# Substitutions in a minibinder against a Streptomyces translational repressor

The target is the cytotoxic translational repressor of a toxin-antitoxin stability system from Streptomyces.

Target sequence: MTYELIVPPSIQRQIAGFPVGDQAELIAFFDRLPDECEQITEPRGLEVPDSPVRMRIKGLSRLVVTVLLNDTTITVTVIEITEPHGD

Starting minibinder sequence: SPAERAVAFIRRLAEEHLERAGDDPEARQIAEFQLAFLDAAPDARSQEWLARLFEEVQARYPGASPQEQVDLLFFLLMGPSGGDPETAARYLQ

Structure prediction before any mutation:
């Protein structure tokens, strides 16, 4: 199944502020999401069978990306990008 | 529908949060996450599910402001409950 990738404008603005290496890593990850979102992400919590949406995460070299899979609309939406505490 | 009205109320509170945040990046990120989640879940099934979770939060935290209840709803959705109302109820305690 191929999901439609949605990157909201607020996320696009956030990405534009990251170093180019982070941006390249994000783009490579986003290119794989439509066809491979279930294989390349992990559940962010317990996934229950009757949930209408699934929240999943991917740890990149510096960033953590949270996506929401909606099986009714067949979309994968990037809803959050975080920088784990830098210690 | 009652679910649509509940989700509209949640969205309005997230939009008010965004307005109050101004240029504060941490406050904006919270509100923008809430709005992105709502936009990613526009279908009737997702709205009914969100409304049910919100009602559970309201019932368990009746003294919290509506804004605090919305923030708690999304905090719980990010946790191990996976958004399941009965599982989330256990974590509310």
């Amino acid at each position: 199944m191929t999901y439609e990738l949605i990157v909201p404008p607020s996320i696009q603005r956030q990405i534009a502020g990251f170093p180019v290496g982070d941006q390249a890593e994000l783009i490579a990850f986003f290119d794989r999401l439509p066809d491979e979102c279930e294989q390349i992400t992990e559940p962010r919590g317990l996934e229950v069978p009757d949930s209408p949406v699934r929240m999943r995460i991917k740890g990149l070299s510096r960033l953590v990306v949270t996506v929401l899979l909606n099986d009714t609309t067949i979309t994968v939406t990037v809803i959050e990008i975080t920088e784990p505490h830098g210690d | 529908s009652p679910a649509e009205r509940a989700v509209a109320f949640i969205r309005r509170l997230a939009e008010e949060h965004l307005e109050r945040a101004g240029d504060d990046p941490e406050a904006r990120q919270i509100a923008e996450f809430q709005l992105a989640f709502l936009d990613a879940a526009p279908d009737a099934r997702s709205q009914e599910w969100l409304a049910r979770l919100f009602e559970e939060v309201q019932a368990r935290y009746p003294g919290a402001s509506p804004q605090e209840q919305v923030d708690l709803l999304f905090f719980l959705l990010m946790g191990p409950s996976g958004g399941d109302p009965e599982t989330a109820a256990r974590y509310l305690q």

Every structure here is predicted, and every effect comes from a computed assessment of the interface rather than a measurement.

## The loops and their neighboring helices

What happens if binder aspartate 43 changes to glutamine and glycine 82 to valine?

Result: The variant ranks far worse than the reference, meaning the best design so far, here the starting sequence. Asp43 hydrogen-bonds to target Asn70 and rests against Thr72, while Gly82 only grazes target Leu46. The variant cannot be placed reliably on the target, and either substitution could be responsible.

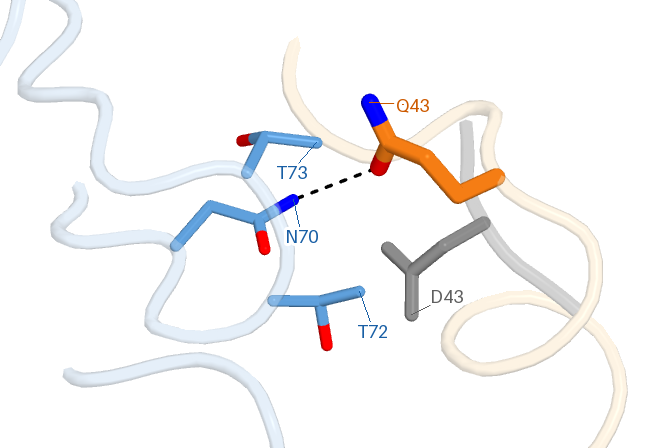
Aspartate 43 to glutamine, with the old side chain gray, the new one orange, and target Asn70, Thr72 and Thr73 blue. These views use one predicted model apiece and draw its polar contacts as dashes; only those that persist from model to model count as bonds in the text.

How does the binder fare with glutamine 29 to methionine and serine 81 to aspartate?

Result: Predicted affinity is about the same, and the reference stays. Gln29's hydrogen bond to the backbone of target Ile81 disappears, as does Ser81's faint contact with target Val48. Neither new residue finds a steady partner, suggesting that these contacts are dispensable.

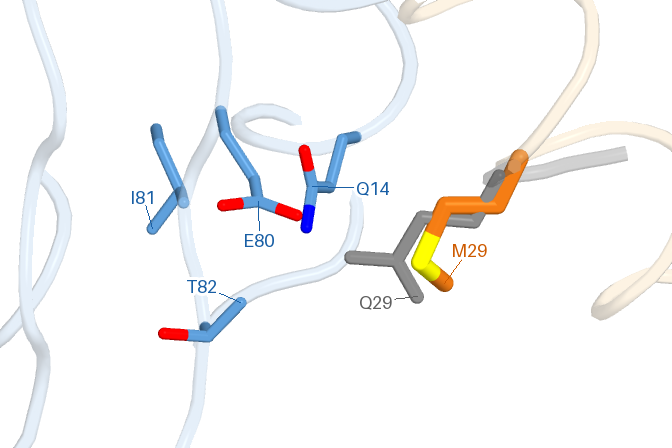
Glutamine 29 to methionine, near target Gln14, Glu80, Ile81 and Thr82.

What about aspartate 43 to serine, leucine 77 to alanine and serine 81 to glutamine?

Result: The combination is computed to be strongly unfavorable. In the reference, Leu77 and Ser81 merely brush target Met55 and Val48, whereas Asp43 has its hydrogen bond. That makes position 43 a suspect, but no dependable complex emerges to confirm it.

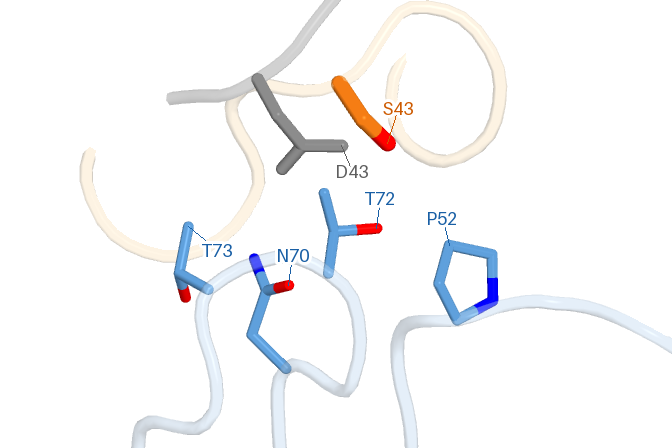
Aspartate 43 to serine, with target Pro52, Asn70, Thr72 and Thr73.

Does methionine 78 to proline, in the binder's fourth helix, make a difference?

Result: It is predicted to be harmless, but brings no gain and is not kept. Met78 lies against target Arg44, and proline meets target Met55 instead, so one contact may compensate for the other.

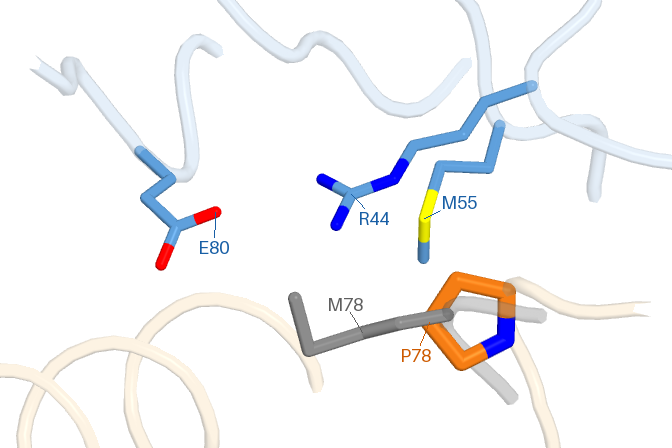
Methionine 78 to proline, beside target Arg44, Met55 and Glu80.

## The second helix

What follows from changing binder alanine 40 to asparagine?

Result: Predicted affinity is much lower. Ala40 nestles against target Leu68 and Thr77, and its backbone hydrogen-bonds to target Asn70. With asparagine, the binder's placement becomes uncertain. A larger, polar side chain probably fits poorly where a methyl group lets the helix approach the target's strands closely.

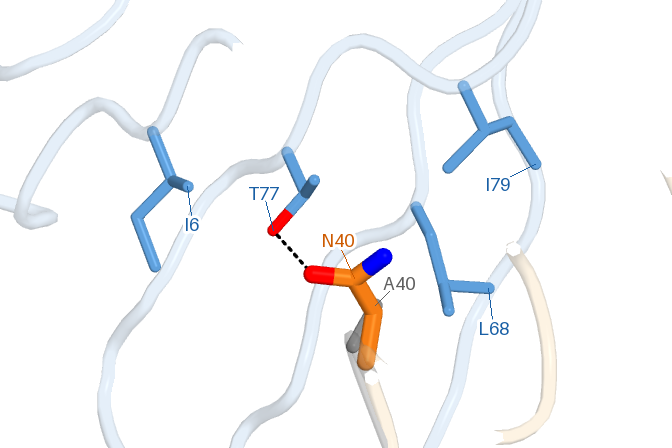
Alanine 40 to asparagine, among target Ile6, Leu68, Thr77 and Ile79.

And binder glutamate 32 to tyrosine?

Result: This variant ranks far lower. Glu32 contacts target Ser10 and forms a salt bridge with Arg13. The variant has no trustworthy bound arrangement, so the cause can only be inferred: tyrosine removes the negative charge and puts a bulky ring at a polar site.

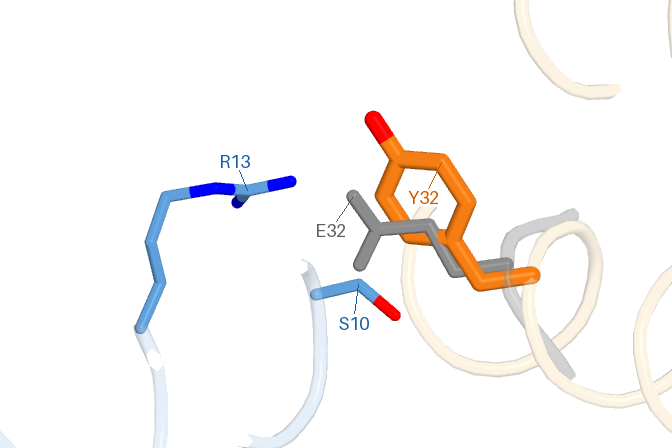
Glutamate 32 to tyrosine, overlaid on the reference pose near target Ser10 and Arg13.

What does binder alanine 36 to asparagine do?

Result: Predicted affinity is higher, and the variant becomes the reference. Alanine reaches only target Ile79. Asparagine keeps that contact, adds target Pro8 and hydrogen-bonds to target Ser10. The amide seems to find both room and a polar partner here, although the same substitution fares badly one turn away at position 40.

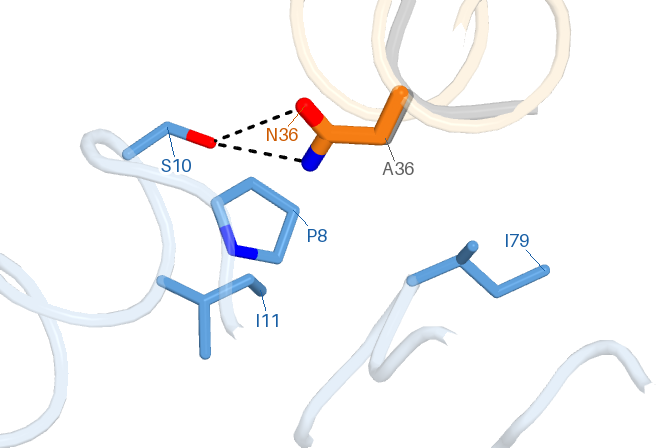
Alanine 36 to asparagine, with target Pro8, Ser10, Ile11 and Ile79.

## The second helix and the loop after it

How do glutamate 32 to serine and alanine 41 to tyrosine affect the binder?

Result: The pair ranks worse. Serine retains only a trace of Glu32's contact with target Ser10, while tyrosine leans on target Val53, which alanine hardly reaches. Elsewhere, binder Trp49 trades target Val53 for Asp50, Ala40 loses target Thr77, and Gln29 loses its hydrogen bond. These shifts may outweigh the new packing.

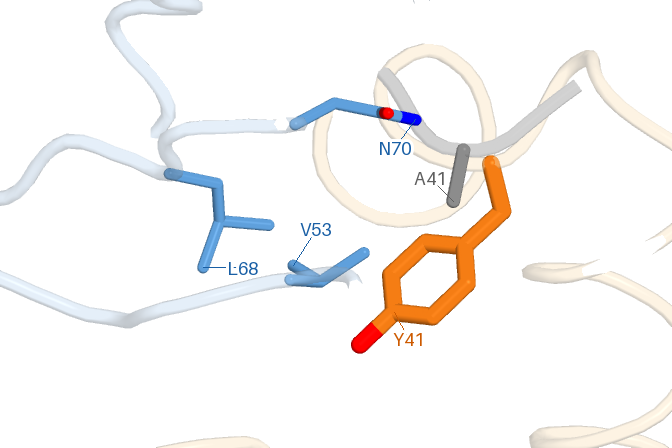
Alanine 41 to tyrosine, near target Val53, Leu68 and Asn70.

What if binder proline 42 changes to glycine?

Result: The ranking is essentially unchanged, and proline stays. Its contact with target Thr73 is lost, but binder Ser46 now meets target Pro52, perhaps offsetting the loss.

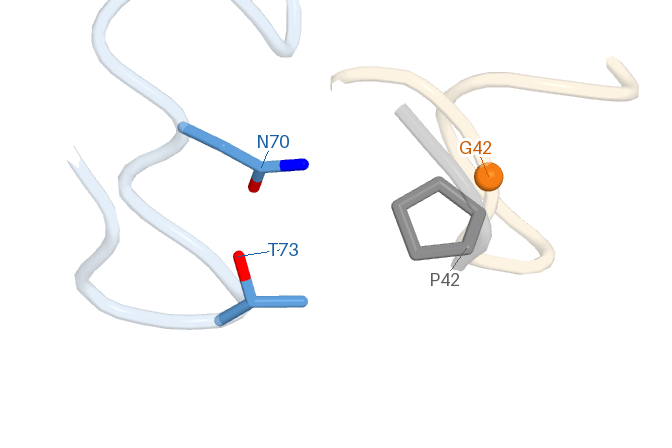
Proline 42 to glycine, beside target Asn70 and Thr73.

How does binder aspartate 43 to asparagine compare?

Result: The substitution is predicted to be harmful. Asparagine preserves the hydrogen bond to target Asn70 and the packing against Thr72 and Thr73, and adds a hydrogen bond to Thr72. Binder Ser46 also gains target Pro52. The contacts do not explain the decline, though the two residues' similar shapes suggest that aspartate's charge matters.

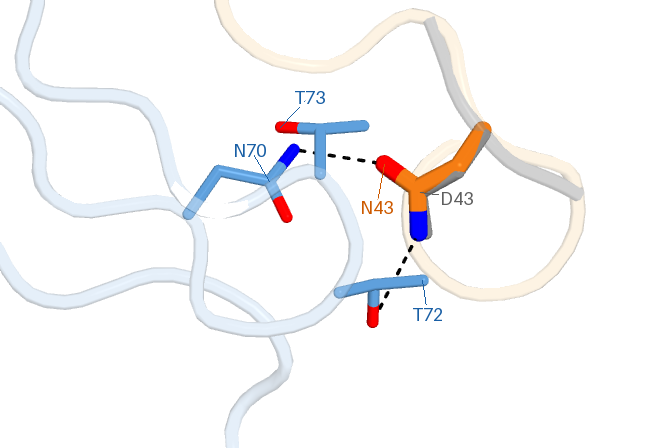
Aspartate 43 to asparagine, with target Asn70, Thr72 and Thr73.

What comes of phenylalanine 33 to threonine with alanine 41 to leucine in the binder?

Result: The pair is computed to be favorable, and both enter the reference. Phe33 lies against target Ile79 and Glu80. Threonine gives up Ile79 but adds a hydrogen bond to Glu80, whose carboxylate plausibly prefers a hydroxyl to a ring. Leucine, like alanine, only skims target Val53 and Asn70, while binder Ser46 gains a hydrogen bond to Asn70. Neither substitution can be credited alone.

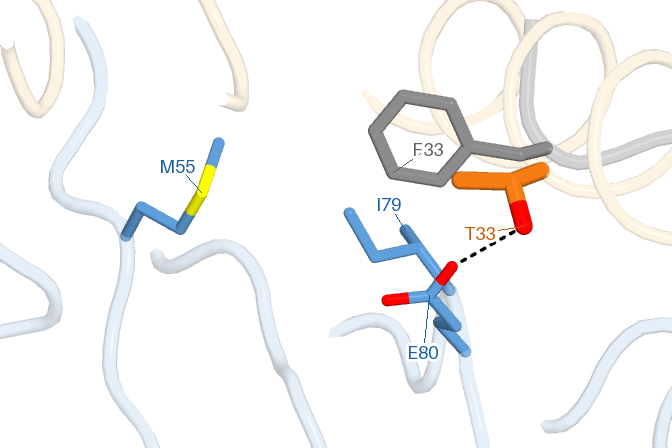
Phenylalanine 33 to threonine, near target Met55, Ile79 and Glu80.

Where does the binder stand with glutamine 29 to arginine and alanine 64 to arginine?

Result: It ranks about level with the reference, and neither substitution is kept. Arg29 exchanges the hydrogen bond to target Ile81's backbone for a salt bridge with target Glu80, apparently an even trade. Position 64 has no lasting target contact in either form.

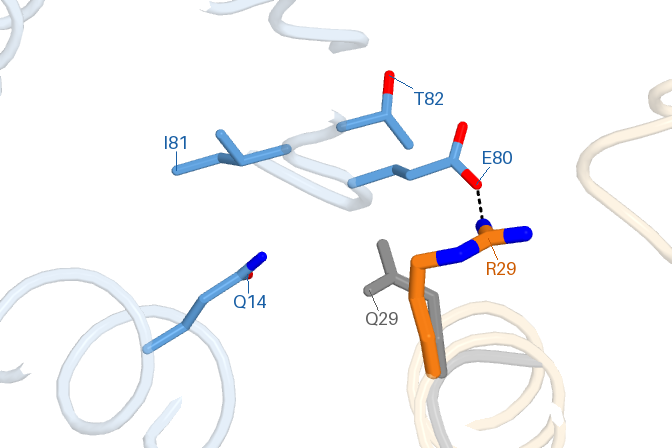
Glutamine 29 to arginine, with target Gln14, Glu80, Ile81 and Thr82.

What is the effect of binder threonine 33 to leucine, asparagine 36 to glutamate and glutamate 86 to serine?

Result: Predicted affinity is far lower. In the reference, Thr33 hydrogen-bonds to target Glu80, Asn36 bonds to target Ser10 and the Ile79 backbone, and Glu86 has no steady target partner. Neither leucine nor charged glutamate can donate a side-chain hydrogen bond, which may be why the variant finds no convincing position on the target.

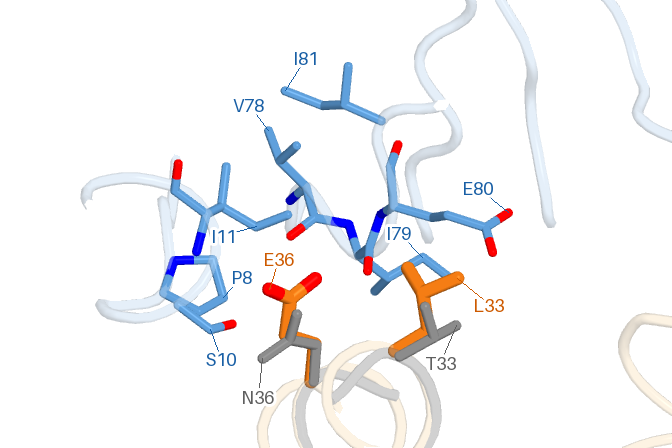
Asparagine 36 to glutamate and threonine 33 to leucine, overlaid on the reference pose near target Pro8, Ser10, Ile79 and Glu80.

What about binder asparagine 36 to histidine with leucine 41 to lysine?

Result: This variant ranks much worse, and its binding geometry is unresolved. Histidine's ring may not reproduce Asn36's hydrogen bonds, and lysine brings a charge near hydrophobic target Val53. Their effects cannot be separated.

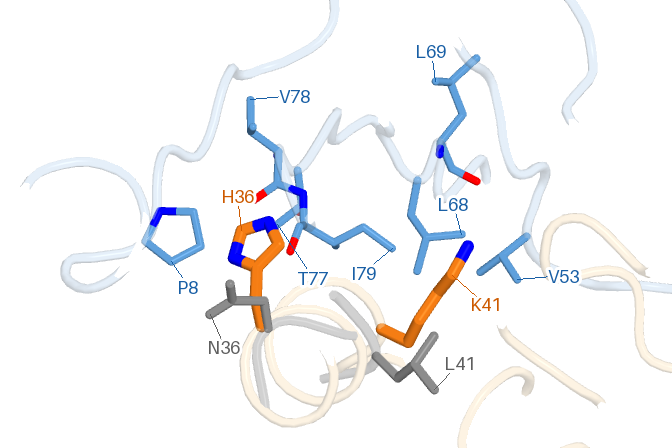
Asparagine 36 to histidine and leucine 41 to lysine, overlaid on the reference pose near target Pro8, Val53, Leu68 and Ile79.

How does the binder respond to glutamine 29 to glycine, alanine 40 to leucine and aspartate 84 to proline?

Result: The set is predicted to be very harmful, leaving no reliable complex to inspect. Leucine may crowd target Leu68 and Thr77, consistent with the asparagine result at position 40. However, glycine also removes Gln29's hydrogen-bonding group and can loosen a helix, and proline constrains a loop that grazes target Leu46 and Val48.

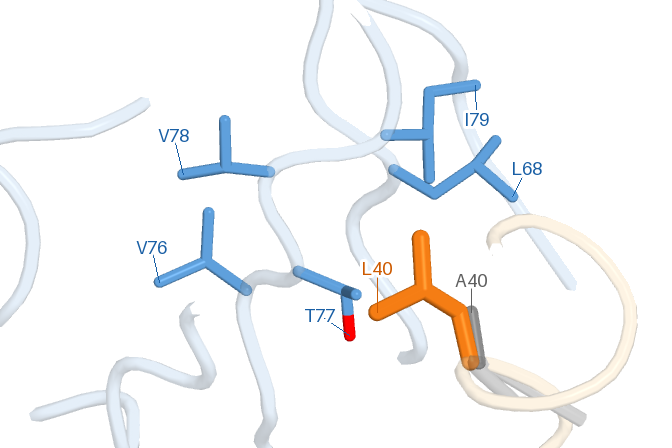
Alanine 40 to leucine, overlaid on the reference pose near target Leu68, Thr77 and Ile79.

What happens with binder leucine 41 to phenylalanine and aspartate 43 to leucine?

Result: The variant ranks far lower. Phe41 presses against target Val53, but Leu43 keeps only target Thr72, losing Thr73 and the hydrogen bond to Asn70. Binder Ser46 also loses its bond to Asn70, and Pro42 and Trp49 part from target Thr73 and Val53, respectively. Hydrophobic bulk appears a poor replacement for this polar network.

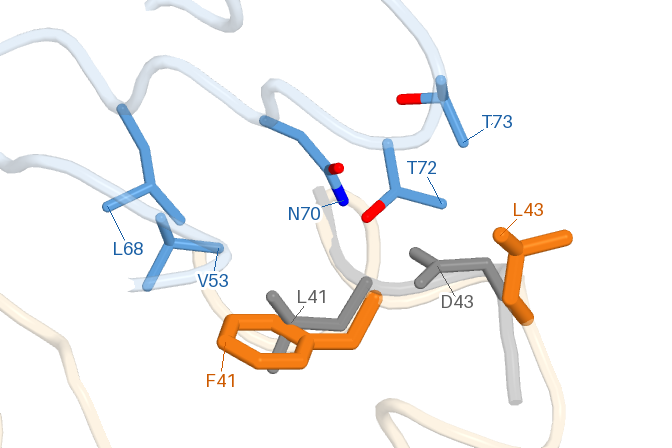
Aspartate 43 to leucine and leucine 41 to phenylalanine, with target Val53, Asn70, Thr72 and Thr73.

## The third and fourth helices

What do glutamate 48 to arginine, leucine 76 to lysine and leucine 92 to alanine do to the binder?

Result: Together they are predicted to be helpful, and all three join the reference. Positions 48 and 92 make no consistent target contact before or after. Lys76, unlike leucine, rests on target Val48, probably through its long hydrocarbon stem. Binder Leu41 and Leu53 gain packing against target Val53 and Val48, and Ser81 hydrogen-bonds to target Glu80. Meanwhile, binder Thr33 and Phe37 lose packing against target Glu80 and Met55. The gain may reflect this wider adjustment and cannot be assigned to one substitution.

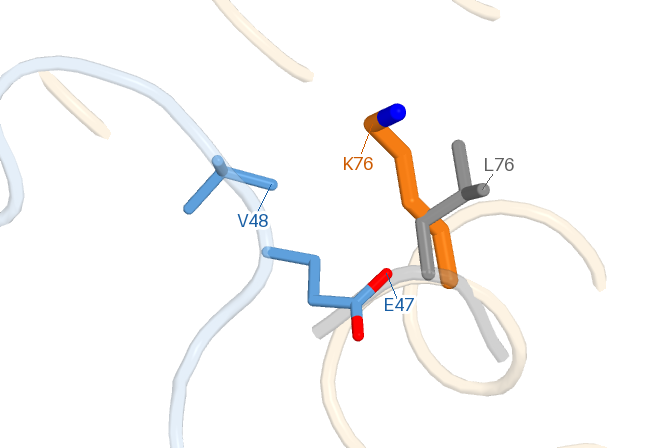
Leucine 76 to lysine, beside target Glu47 and Val48.

How does the binder rank with alanine 40 to leucine, leucine 77 to lysine and methionine 78 to leucine?

Result: It ranks far worse and has no well-defined placement. In the reference, Leu77 contacts target Val48, while Met78 lies against target Met55 and Ile79 and hydrogen-bonds through its backbone to Arg44. Added charge and branching could disturb this patch, though crowding at position 40 might suffice.

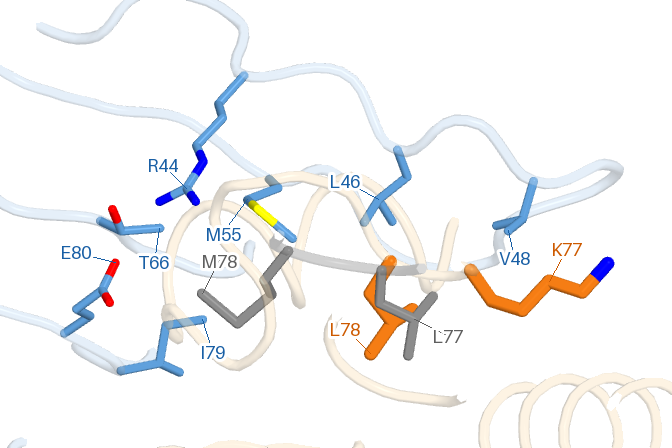
Methionine 78 to leucine and leucine 77 to lysine, overlaid on the reference pose near target Arg44, Val48, Met55 and Ile79.

## The whole interface

The best design carries Thr33, Asn36, Leu41, Arg48, Lys76 and Ala92. It ranks far better than the start, and its interface is predicted with confidence.

Final sequence: SPAERAVAFIRRLAEEHLERAGDDPEARQIAETQLNFLDALPDARSQRWLARLFEEVQARYPGASPQEQVDLLFFKLMGPSGGDPETAARYAQ

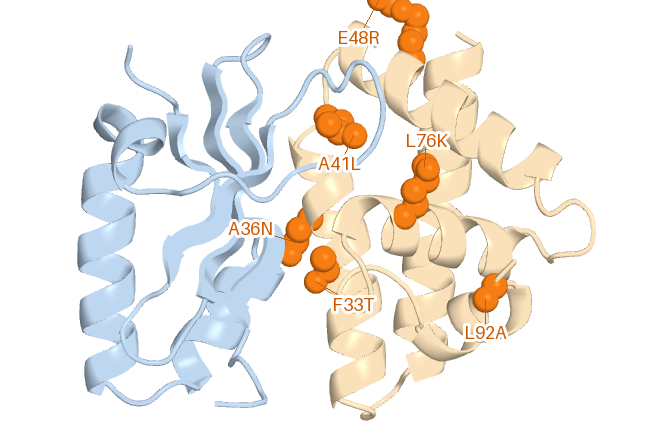
The final complex, with the target pale blue, the binder pale orange and side chains that differ from the start as orange spheres.

On the binder's second helix, the predictions favor a small alanine at 40 against target Leu68 and Thr77, asparagine at 36 to hydrogen-bond with target Ser10 and the Ile79 backbone, and glutamate at 32 near target Arg13. In the following loop, they favor aspartate at 43 facing target Asn70. Each preference is supported by a single-substitution variant, whereas Thr33 and Leu41 are supported only as a pair.

The modelled interface also has a largely nonpolar side, where binder Trp49, Leu53, Lys76 and Leu77 gather around target Val48, and Met78 covers target Met55 and Ile79. Individual requirements are less certain here, since proline is tolerated at 78 in the starting design. Binder positions 29 and 42 also accept some change.

The predictions argue against enlarging position 40, putting tyrosine at 32 or neutralizing Asp43, even with an added hydrogen bond. Histidine or glutamate at 36 and lysine or an aromatic ring at 41 also warrant caution, though they are tested only alongside other substitutions.